# A helical minibinder against a HEPN domain protein

A phenylalanine, the first of an adjacent pair, offered its ring from a helix of the target, a HEPN domain-containing protein from the TACK group. The site around it combined hydrophobic side chains, an acidic edge and a loop bearing arginine and histidine.

Target sequence: MFLLREEALDWLEEAKADLRRAEQMLEEGDYAISCFFSHQAVEKALKAIMIGLVRKRPPRTHDLTALYSEVESFLELPEEVRELLPEISQYYITSRYPNAGLRRPSLSFSRTQAERALEVAKRVVGRAGGALAAG

Starting binder, 80 residues: GRPLTAEERKAYQKKLRRRQDVYAHMLRQYRKIMARIEAAPGSGESEENKRMDKFEAEFDKHVLNIAEAGIQATQAILAQ

Predicted structure:
């Protein structure tokens, strides 16, 4: 019981660290790396809710829509955030050819994509923190 | 080019430290995945999990290469 809460808070702190990395990389102009950390921040925040509130072992997946479907009764997200989860999920798991789509990832991602991903990640991490604090 | 100003050098040194921190974090993530791949031959782990581990390793390796290139580019600027 109480160990699950501590583990959930550890996942949330890792999500916050990835969020800071995403923001720093956006400022440095490394949009692909920024998107990677935005995705990781969302993934870890959702897994924190799974452990702390759903009380379920997170599946091994990087699909954010699959993760959110497991936590949605414990974590309300605004419609505009929910609608962007599939796009952000693509930043980690869209390539069926891992070398082709990532050969020049800095050229494959725009500032606008990185900004949008970071905004979604900030909102998810923030709401996850609030949900864990309340519950 | 011309020598960097003190302000410019300070800014690039800050960028270098941030990029090195990111690289170190990603390298730790990559090493964890590689250790799992190496420790589990014939371990009963599903073929789907093995395929996911290999995909993660390839993806993380590409992100590592980008971070390393950013470090090298910043170091080259500071060396001018």
């Amino acid at each position: 019981m109480f160990l699950l809460r501590e583990e959930a808070l550890d996942w949330l702190e890792e999500a916050k660290a990835d969020l800071r990395r995403a923001e720093q990389m956006l400022e440095e102009g490394d949009y692909a790396i920024s998107c990677f950390f935005s995705h990781q921040a969302v993934e870890k925040a959702l897994k924190a809710i799974m452990i702390g509130l759903v009380r379920k072992r997170p599946p091994r997946t990087h699909d954010l829509t699959a993760l959110y479907s497991e936590v949605e009764s414990f974590l309300e997200l605004p419609e505009e955030v929910r609608e962007l989860l599939p796009e952000i999920s693509q930043y980690y798991i869209t390539s069926r050819y891992p070398n082709a789509g990532l050969r020049r990832p800095s050229l494959s991602f725009s500032r606008t994509q990185a900004e949008r991903a970071l905004e979604v990640a900030k909102r998810v991490v923030g709401r996850a923190g609030g949900a864990l604090a309340a519950g | 080019g011309r020598p960097l100003t003190a302000e410019e050098r300070k800014a690039y040194q800050k960028k270098l430290r941030r990029r090195q921190d990111v690289y170190a974090h990603m390298l730790r993530q990559y090493r964890k995945i590689m250790a799992r791949i190496e420790a589990a031959p014939g371990s009963g782990e599903s073929e789907e999990n093995k395929r996911m581990d290999k995909f993660e390793a390839e993806f993380d390796k590409h992100v590592l290469n980008i971070a390393e290139a950013g470090i090298q580019a910043t170091q080259a600027i500071l060396a001018q």

All structures and binding outcomes here were computed predictions, and none was measured in an assay. Each variant was made from the best design so far, called the reference, and compared with it.

## Contacts along the two binder helices

Engineered into the starting design, Arg19Lys + Glu45Trp greatly loosened predicted binding. Arg19, on binder helix 1, had formed a salt bridge with target Asp30, while Glu45, in the binder's loop, only grazed target Arg60. The variant could not be placed reliably on the target, so neither swap could be singled out.

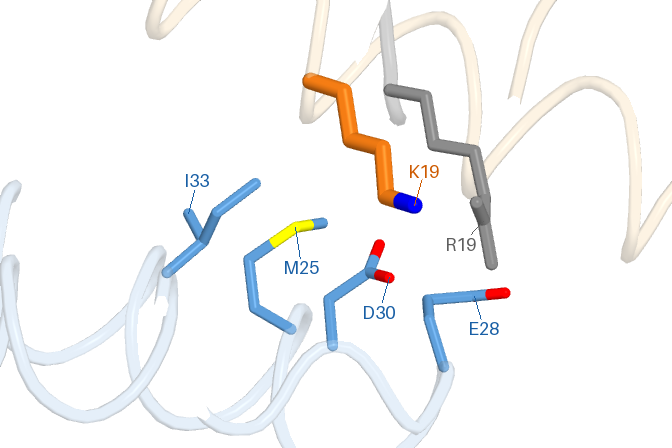
Arg19Lys laid onto the earlier pose, with the old side chain gray, the new one orange and target Met25, Glu28, Asp30 and Ile33 blue. The close-ups each come from a single predicted structure, whose polar contacts are dashed; the description keeps to bonds found in a majority of the models.

Arg36Leu + Phe59Leu rendered the binder far less potent in the prediction. Binder Arg36 had sat near the like charge of target Arg60, and Phe59, on helix 2, had rested against target Phe36 and Tyr92. Lost packing may have outweighed any relief of repulsion, but there was no dependable pose to confirm it.

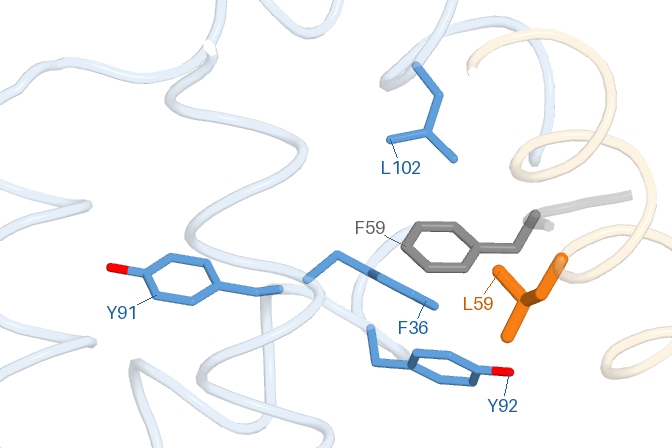
Phe59Leu laid onto the earlier pose, beside target Phe36, Tyr91, Tyr92 and Leu102.

For Val22Asn + Arg36Ala, computed affinity fell steeply, again without a trustworthy pose. Binder Val22 had lain against target Met25 and Phe37, where a polar amide would probably be poorly satisfied. Binder Arg36 was removed too, which left the cause open, and the starting design remained the reference.

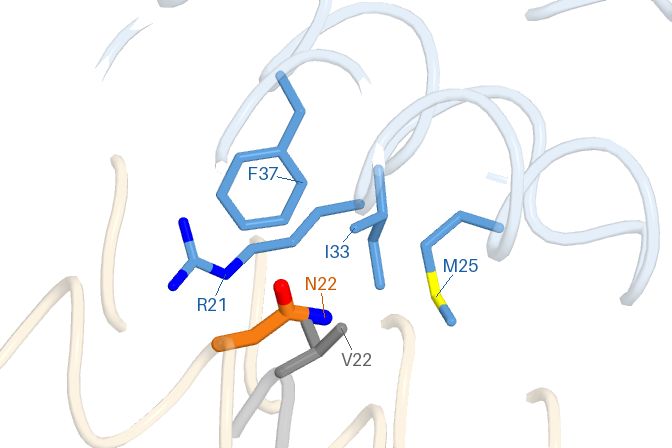
Val22Asn laid onto the earlier pose, beside target Arg21, Met25, Ile33 and Phe37.

In the Arg19Tyr variant, the binder's modelled hold was far stronger. Tyrosine traded the salt bridge to target Asp30 for a hydrogen bond and packed against both that residue and target Met25. Binder Asp21 also gained a salt bridge to target Arg21. A ring tipped with a hydroxyl seemed well suited to this border between hydrophobic and acidic surface, and the variant became the reference.

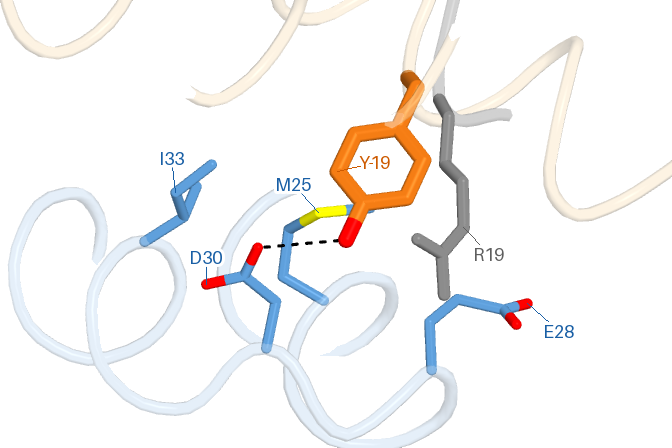
Arg19Tyr with target Met25, Glu28, Asp30 and Ile33.

## The flanks and the acidic edge

With Glu58Asp, predicted association seemed to hold. Neither acid made a lasting target contact from this helix 2 position, which probably explained why shortening it mattered little. Binder Phe55 picked up packing against target Arg96, but the swap was not kept.

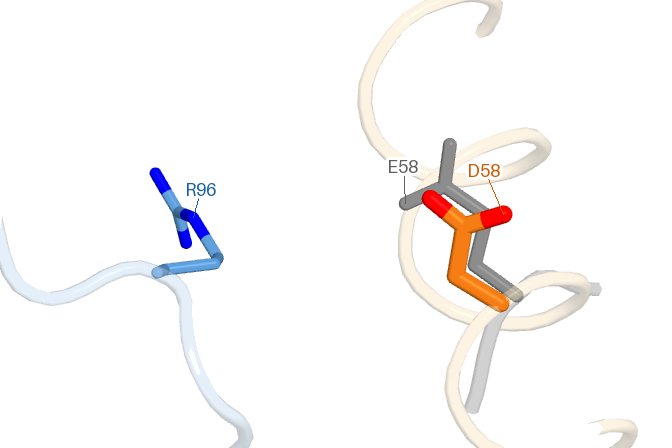
Glu58Asp with target Arg96.

Introduced into the reference, Lys14Arg + Arg36Phe preserved computed binding. The binder's new Arg14 just brushed target Glu28, where lysine had made no steady contact. Phenylalanine removed the like charge near target Arg60 but found no partner, suggesting that the repulsion had cost little. The reference stood.

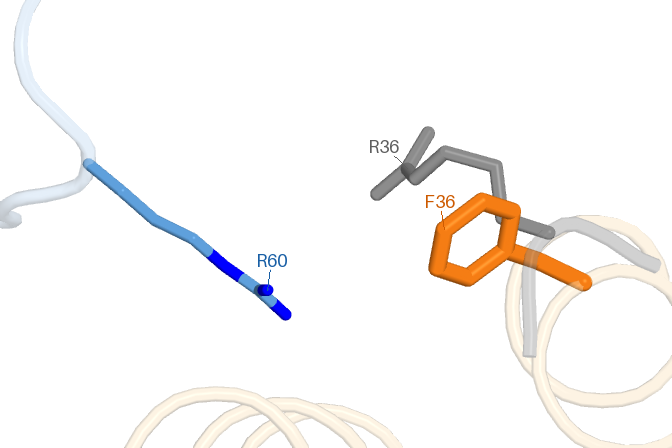
Arg36Phe with target Arg60.

Lys15Val + Arg18Gly made the binder less potent, as modelled, and was dropped. Binder Val15 still leaned on target Glu28 and added a backbone hydrogen bond to target Gln24. Glycine, however, gave up the arginine's salt bridges to target Glu27 and Glu28 and scarcely reached Gln24. The pose shifted, rearranging contacts as far away as target Arg60. Taking two positive charges from the acidic edge was a plausible cause, as was glycine's poor fit to a helix.

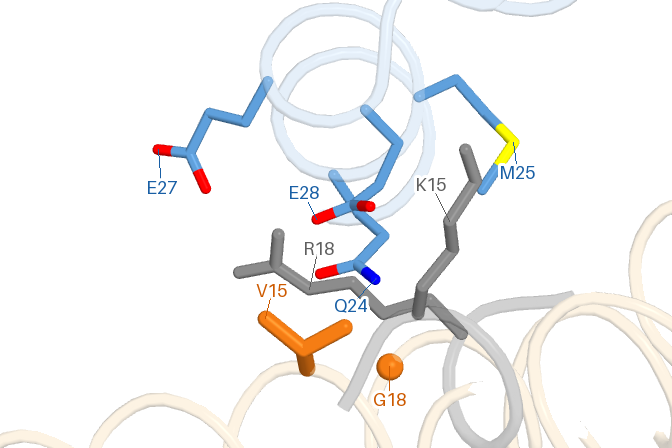
Lys15Val + Arg18Gly with target Gln24, Met25, Glu27 and Glu28.

For Lys15Arg + Ile66Met, predicted affinity rose, and both swaps were carried forward. Binder Arg15 kept the lysine's packing against target Glu28 and added a salt bridge to it, while Met66 on helix 2 covered target Ile33 as isoleucine had. The new charge pair offered the more obvious explanation, although neither swap was tried alone.

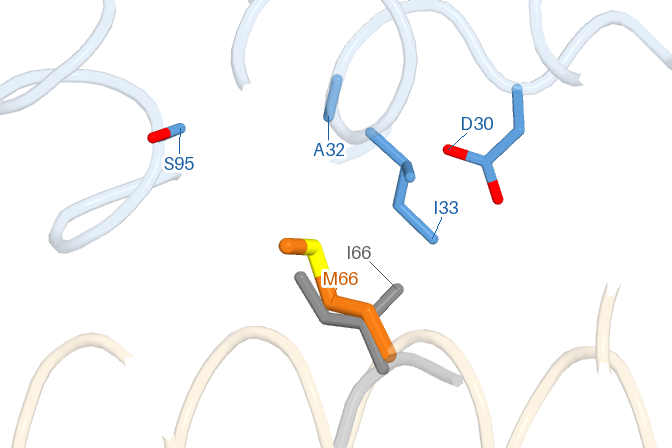
Ile66Met with target Asp30, Ala32, Ile33 and Ser95.

## Helix 1 over target Met25 and Asp30

In the Tyr19Val variant, the computed hold on the target was far weaker. The packing against target Met25 and Asp30 vanished along with the hydrogen bond, leaving only a glancing touch on target Gln24. A short hydrophobic side chain apparently could not replace the tyrosine's reach and polar tip.

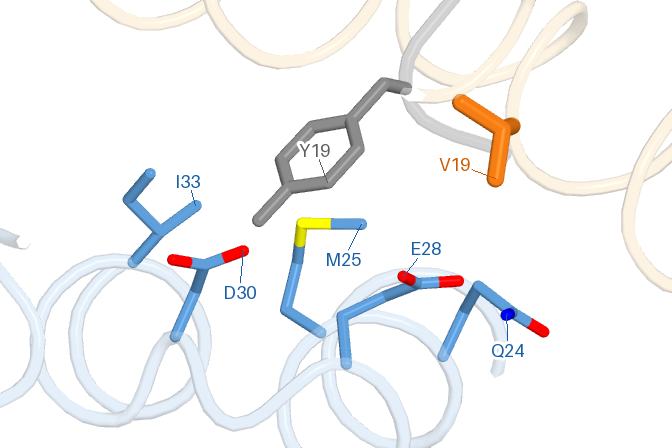
Tyr19Val with target Gln24, Met25, Glu28, Asp30 and Ile33.

With Tyr19Asn + Asp21Gln, modelled association seemed to deteriorate sharply. The binder took a different pose, in which its Asn19 hardly met target Asp30 and its Gln21 lacked the aspartate's salt bridge to target Arg21. Given the valine result, losing the ring may have been enough to explain this. The reference kept its tyrosine.

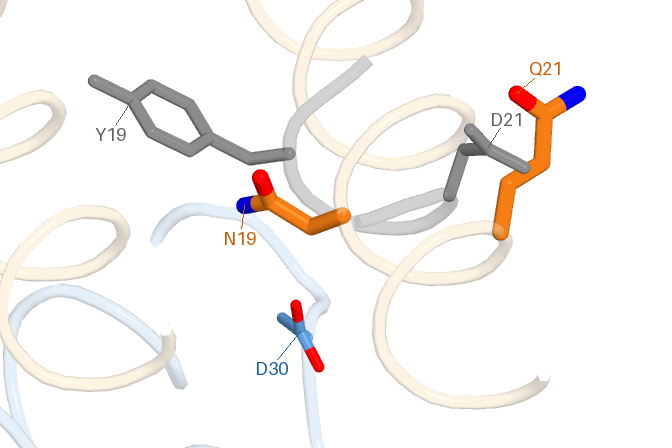
Tyr19Asn + Asp21Gln near target Asp30, with the old binder laid onto the new pose.

Built into the reference, Val22Tyr + Asn49Gln severely loosened predicted binding and was set aside. Binder Val22 had fitted against target Met25 and Phe37, and Asn49 on helix 2 had shared a backbone hydrogen bond with target Arg60. Tyrosine may have been too bulky for the valine's place, but no reliable pose emerged to show it.

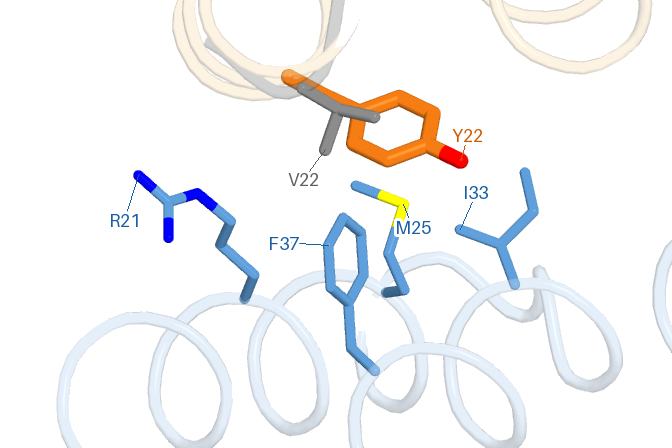
Val22Tyr with target Arg21, Met25, Ile33 and Phe37.

## Helix 2 over target His62 and Tyr92

Glu56Thr + Phe59Val rendered the binder more potent in the prediction and became the reference. Binder Thr56 kept the hydrogen bond and packing with target His62 but gave up a salt bridge to target Arg60. Binder Val59 still met target Phe36, Tyr92 and Arg96, though no longer Ser95. Meanwhile, target Arg60 gained a salt bridge from binder Glu45 and packing from binder Arg36 and Asn49. The two smaller side chains may together have let the binder settle better against that loop.

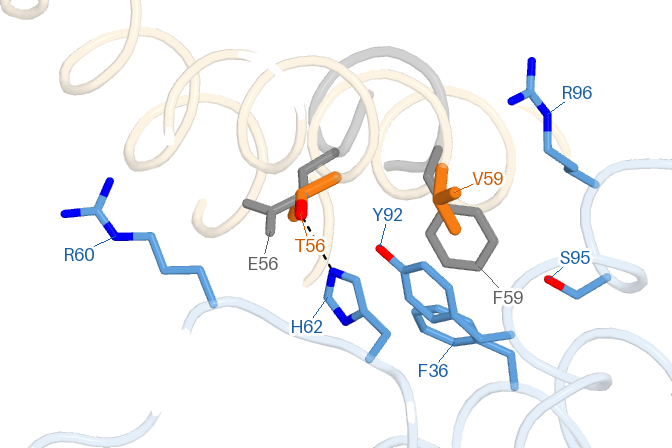
Glu56Thr + Phe59Val with target Phe36, Arg60, His62, Tyr92, Ser95 and Arg96.

For Asp21Pro + Phe55Met, computed affinity stayed level, and the pair was not kept. Proline lost the salt bridge to target Arg21, and methionine retained target Tyr92 but not His62 or Ile93. New contacts may have compensated: binder His25 hydrogen-bonded to target Arg21, and binder Met52 and Met66 reached target Thr61 and Ala32, respectively.

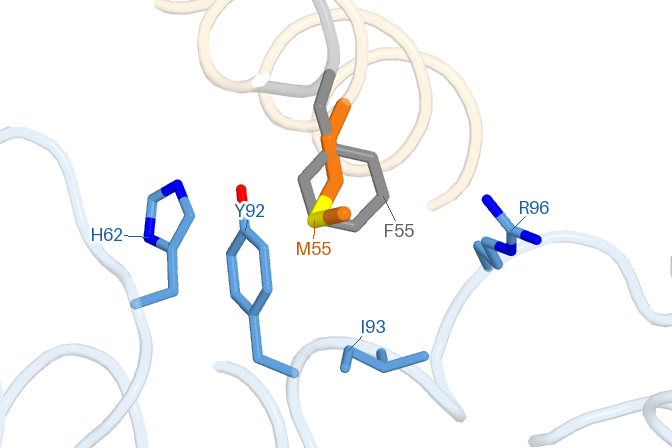
Phe55Met with target His62, Tyr92, Ile93 and Arg96.

In the Glu45Asn + Phe55Tyr variant, the predicted hold was essentially unchanged, so the reference stood. Binder Asn45 replaced the salt bridge to target Arg60 with a hydrogen bond, and binder Tyr55 packed only against target Tyr92. Binder Asp53 gained packing on target Arg60, while the binder's own His62 lost its hydrogen bond to the backbone of target Ser95. These small exchanges appeared to balance.

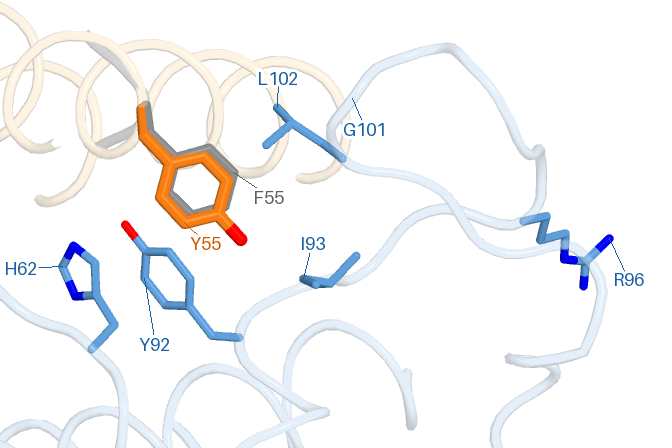
Phe55Tyr with target residues including His62, Tyr92, Ile93 and Arg96.

## Helix 1 from the acidic edge to the phenylalanine pair

With Lys14Gly + Arg18Lys, modelled association appeared to hold. Binder Lys14 had only skimmed target Glu28, so glycine had little contact to lose. Binder Lys18 reproduced the arginine's packing and its salt bridges to target Glu27 and Glu28, suggesting that either long, positive side chain would serve. Neither swap was adopted.

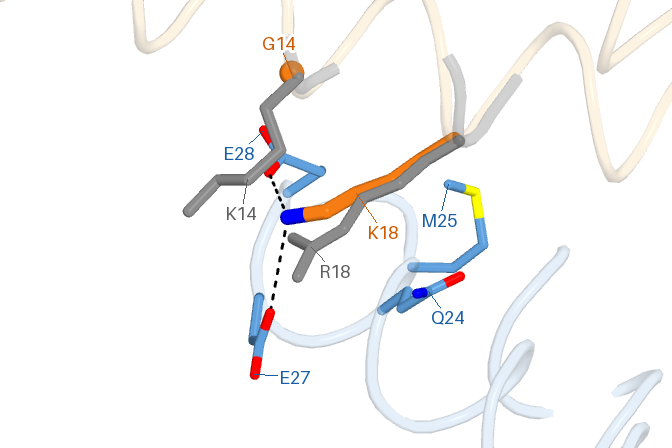
Lys14Gly + Arg18Lys with target Gln24, Met25, Glu27 and Glu28.

Engineered into the reference, Met26Trp loosened predicted binding. The binder's methionine had spanned target Phe36 and Phe37, whereas tryptophan lay against target Phe37 and Gln40. The rigid indole probably could not follow the two rings as a flexible chain did, and methionine stayed.

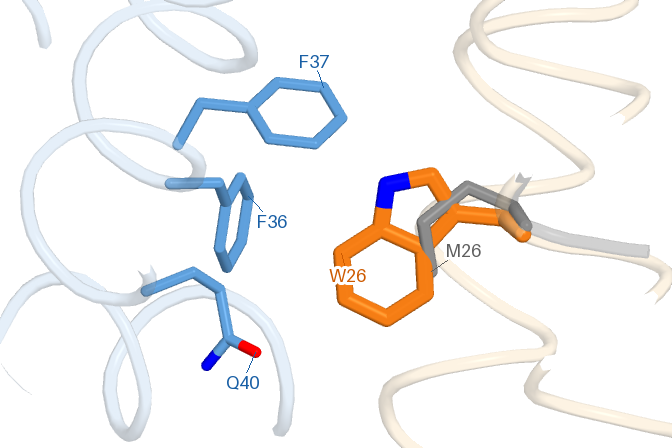
Met26Trp with target Phe36, Phe37 and Gln40.

## The target's Arg60 loop and the rim

Glu45Leu + Met52Trp left the binder neither more nor less potent, as computed. Binder Leu45 exchanged the salt bridge to target Arg60 for packing, and Trp52 on helix 2 extended the methionine's contact with that arginine to target Thr61 and His62. Binder Phe55 lost target His62, however, and binder His62 lost its hydrogen bond to target Ser95. The added bulk seemed merely to redistribute contacts and was not retained.

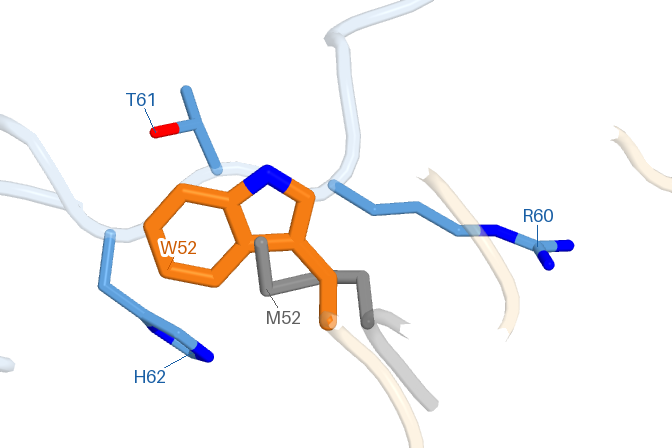
Met52Trp with target Arg60, Thr61 and His62.

For Arg28Gln + Phe55Trp, expected affinity stayed level with the reference, which remained in place. Glutamine removed a like charge near target Arg21 without making a steady contact. Binder Trp55 only grazed target Tyr92 and Thr94, and the hydrogen bond to target Ser95 was lost again. Either the phenylalanine's packing mattered little, or reduced repulsion offset its loss.

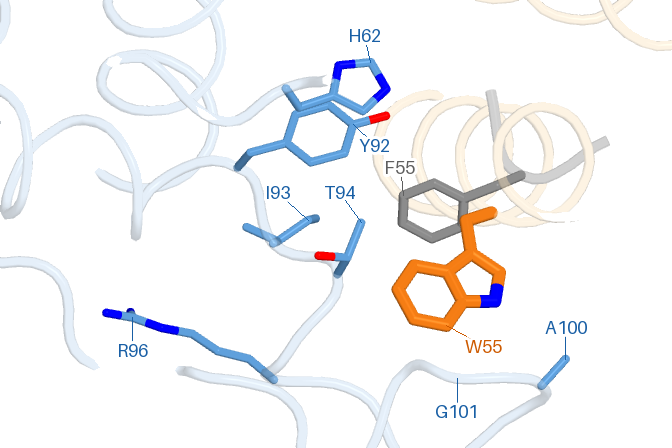
Phe55Trp with target residues including His62, Tyr92, Ile93 and Thr94.

In the Met52Glu variant, the modelled hold was about the same, and the swap was not carried forward. Methionine had rested against target Arg60, while glutamate made only faint contact with target Arg60, Thr61 and His62. No salt bridge formed despite the opposite charges, and the position appeared tolerant.

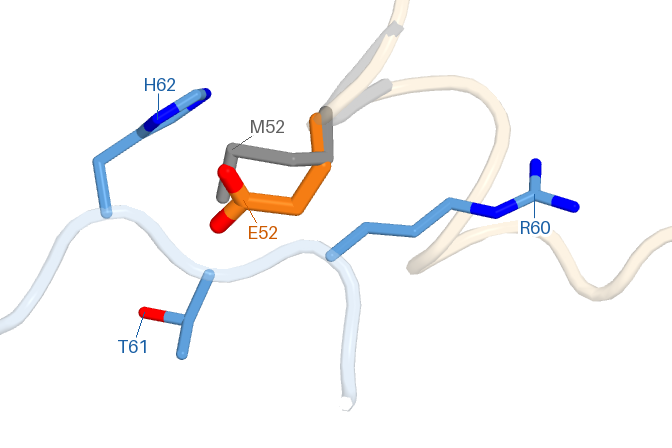
Met52Glu with target Arg60, Thr61 and His62.

## The whole interface

The best design carried Lys15Arg + Arg19Tyr + Glu56Thr + Phe59Val + Ile66Met. It was predicted to bind far better than the start, with a confidently modelled interface.

Final binder: GRPLTAEERKAYQKRLRRYQDVYAHMLRQYRKIMARIEAAPGSGESEENKRMDKFTAEVDKHVLNMAEAGIQATQAILAQ

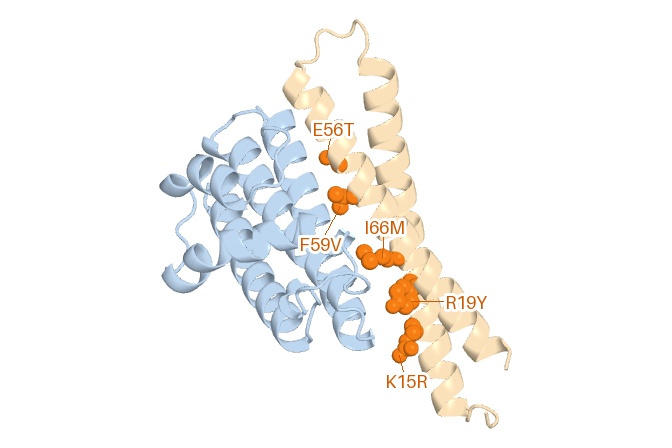
The final complex, with the target pale blue, the binder pale orange and side chains that differ from the start as orange spheres.

On binder helix 1, the predictions most clearly favored tyrosine at 19, covering target Met25 while hydrogen-bonding to Asp30. They also favored flexible methionine at 26, across target Phe36 and Phe37. Paired swaps pointed to compact valine at 22, and to positive side chains facing target Glu27 and Glu28: arginine at 15, and arginine or lysine at 18.

On helix 2, the favored combination was threonine at 56, hydrogen-bonded to target His62, with valine at 59 against target Phe36 and Tyr92. Binder Val63 and Met66 extended the hydrophobic face to target Ile33, though their individual worth was untested. Binder positions 14, 45, 52, 55 and 58 each accepted some substitutions without predicted gain, and removing like charges at 28 or 36 brought no evident benefit.

The predictions argued against short side chains at binder position 19 and tryptophan at 26. With less certainty, since the swaps came in pairs, they also disfavored a polar or bulky residue at 22 and the loss of both positive charges facing the target's acidic edge.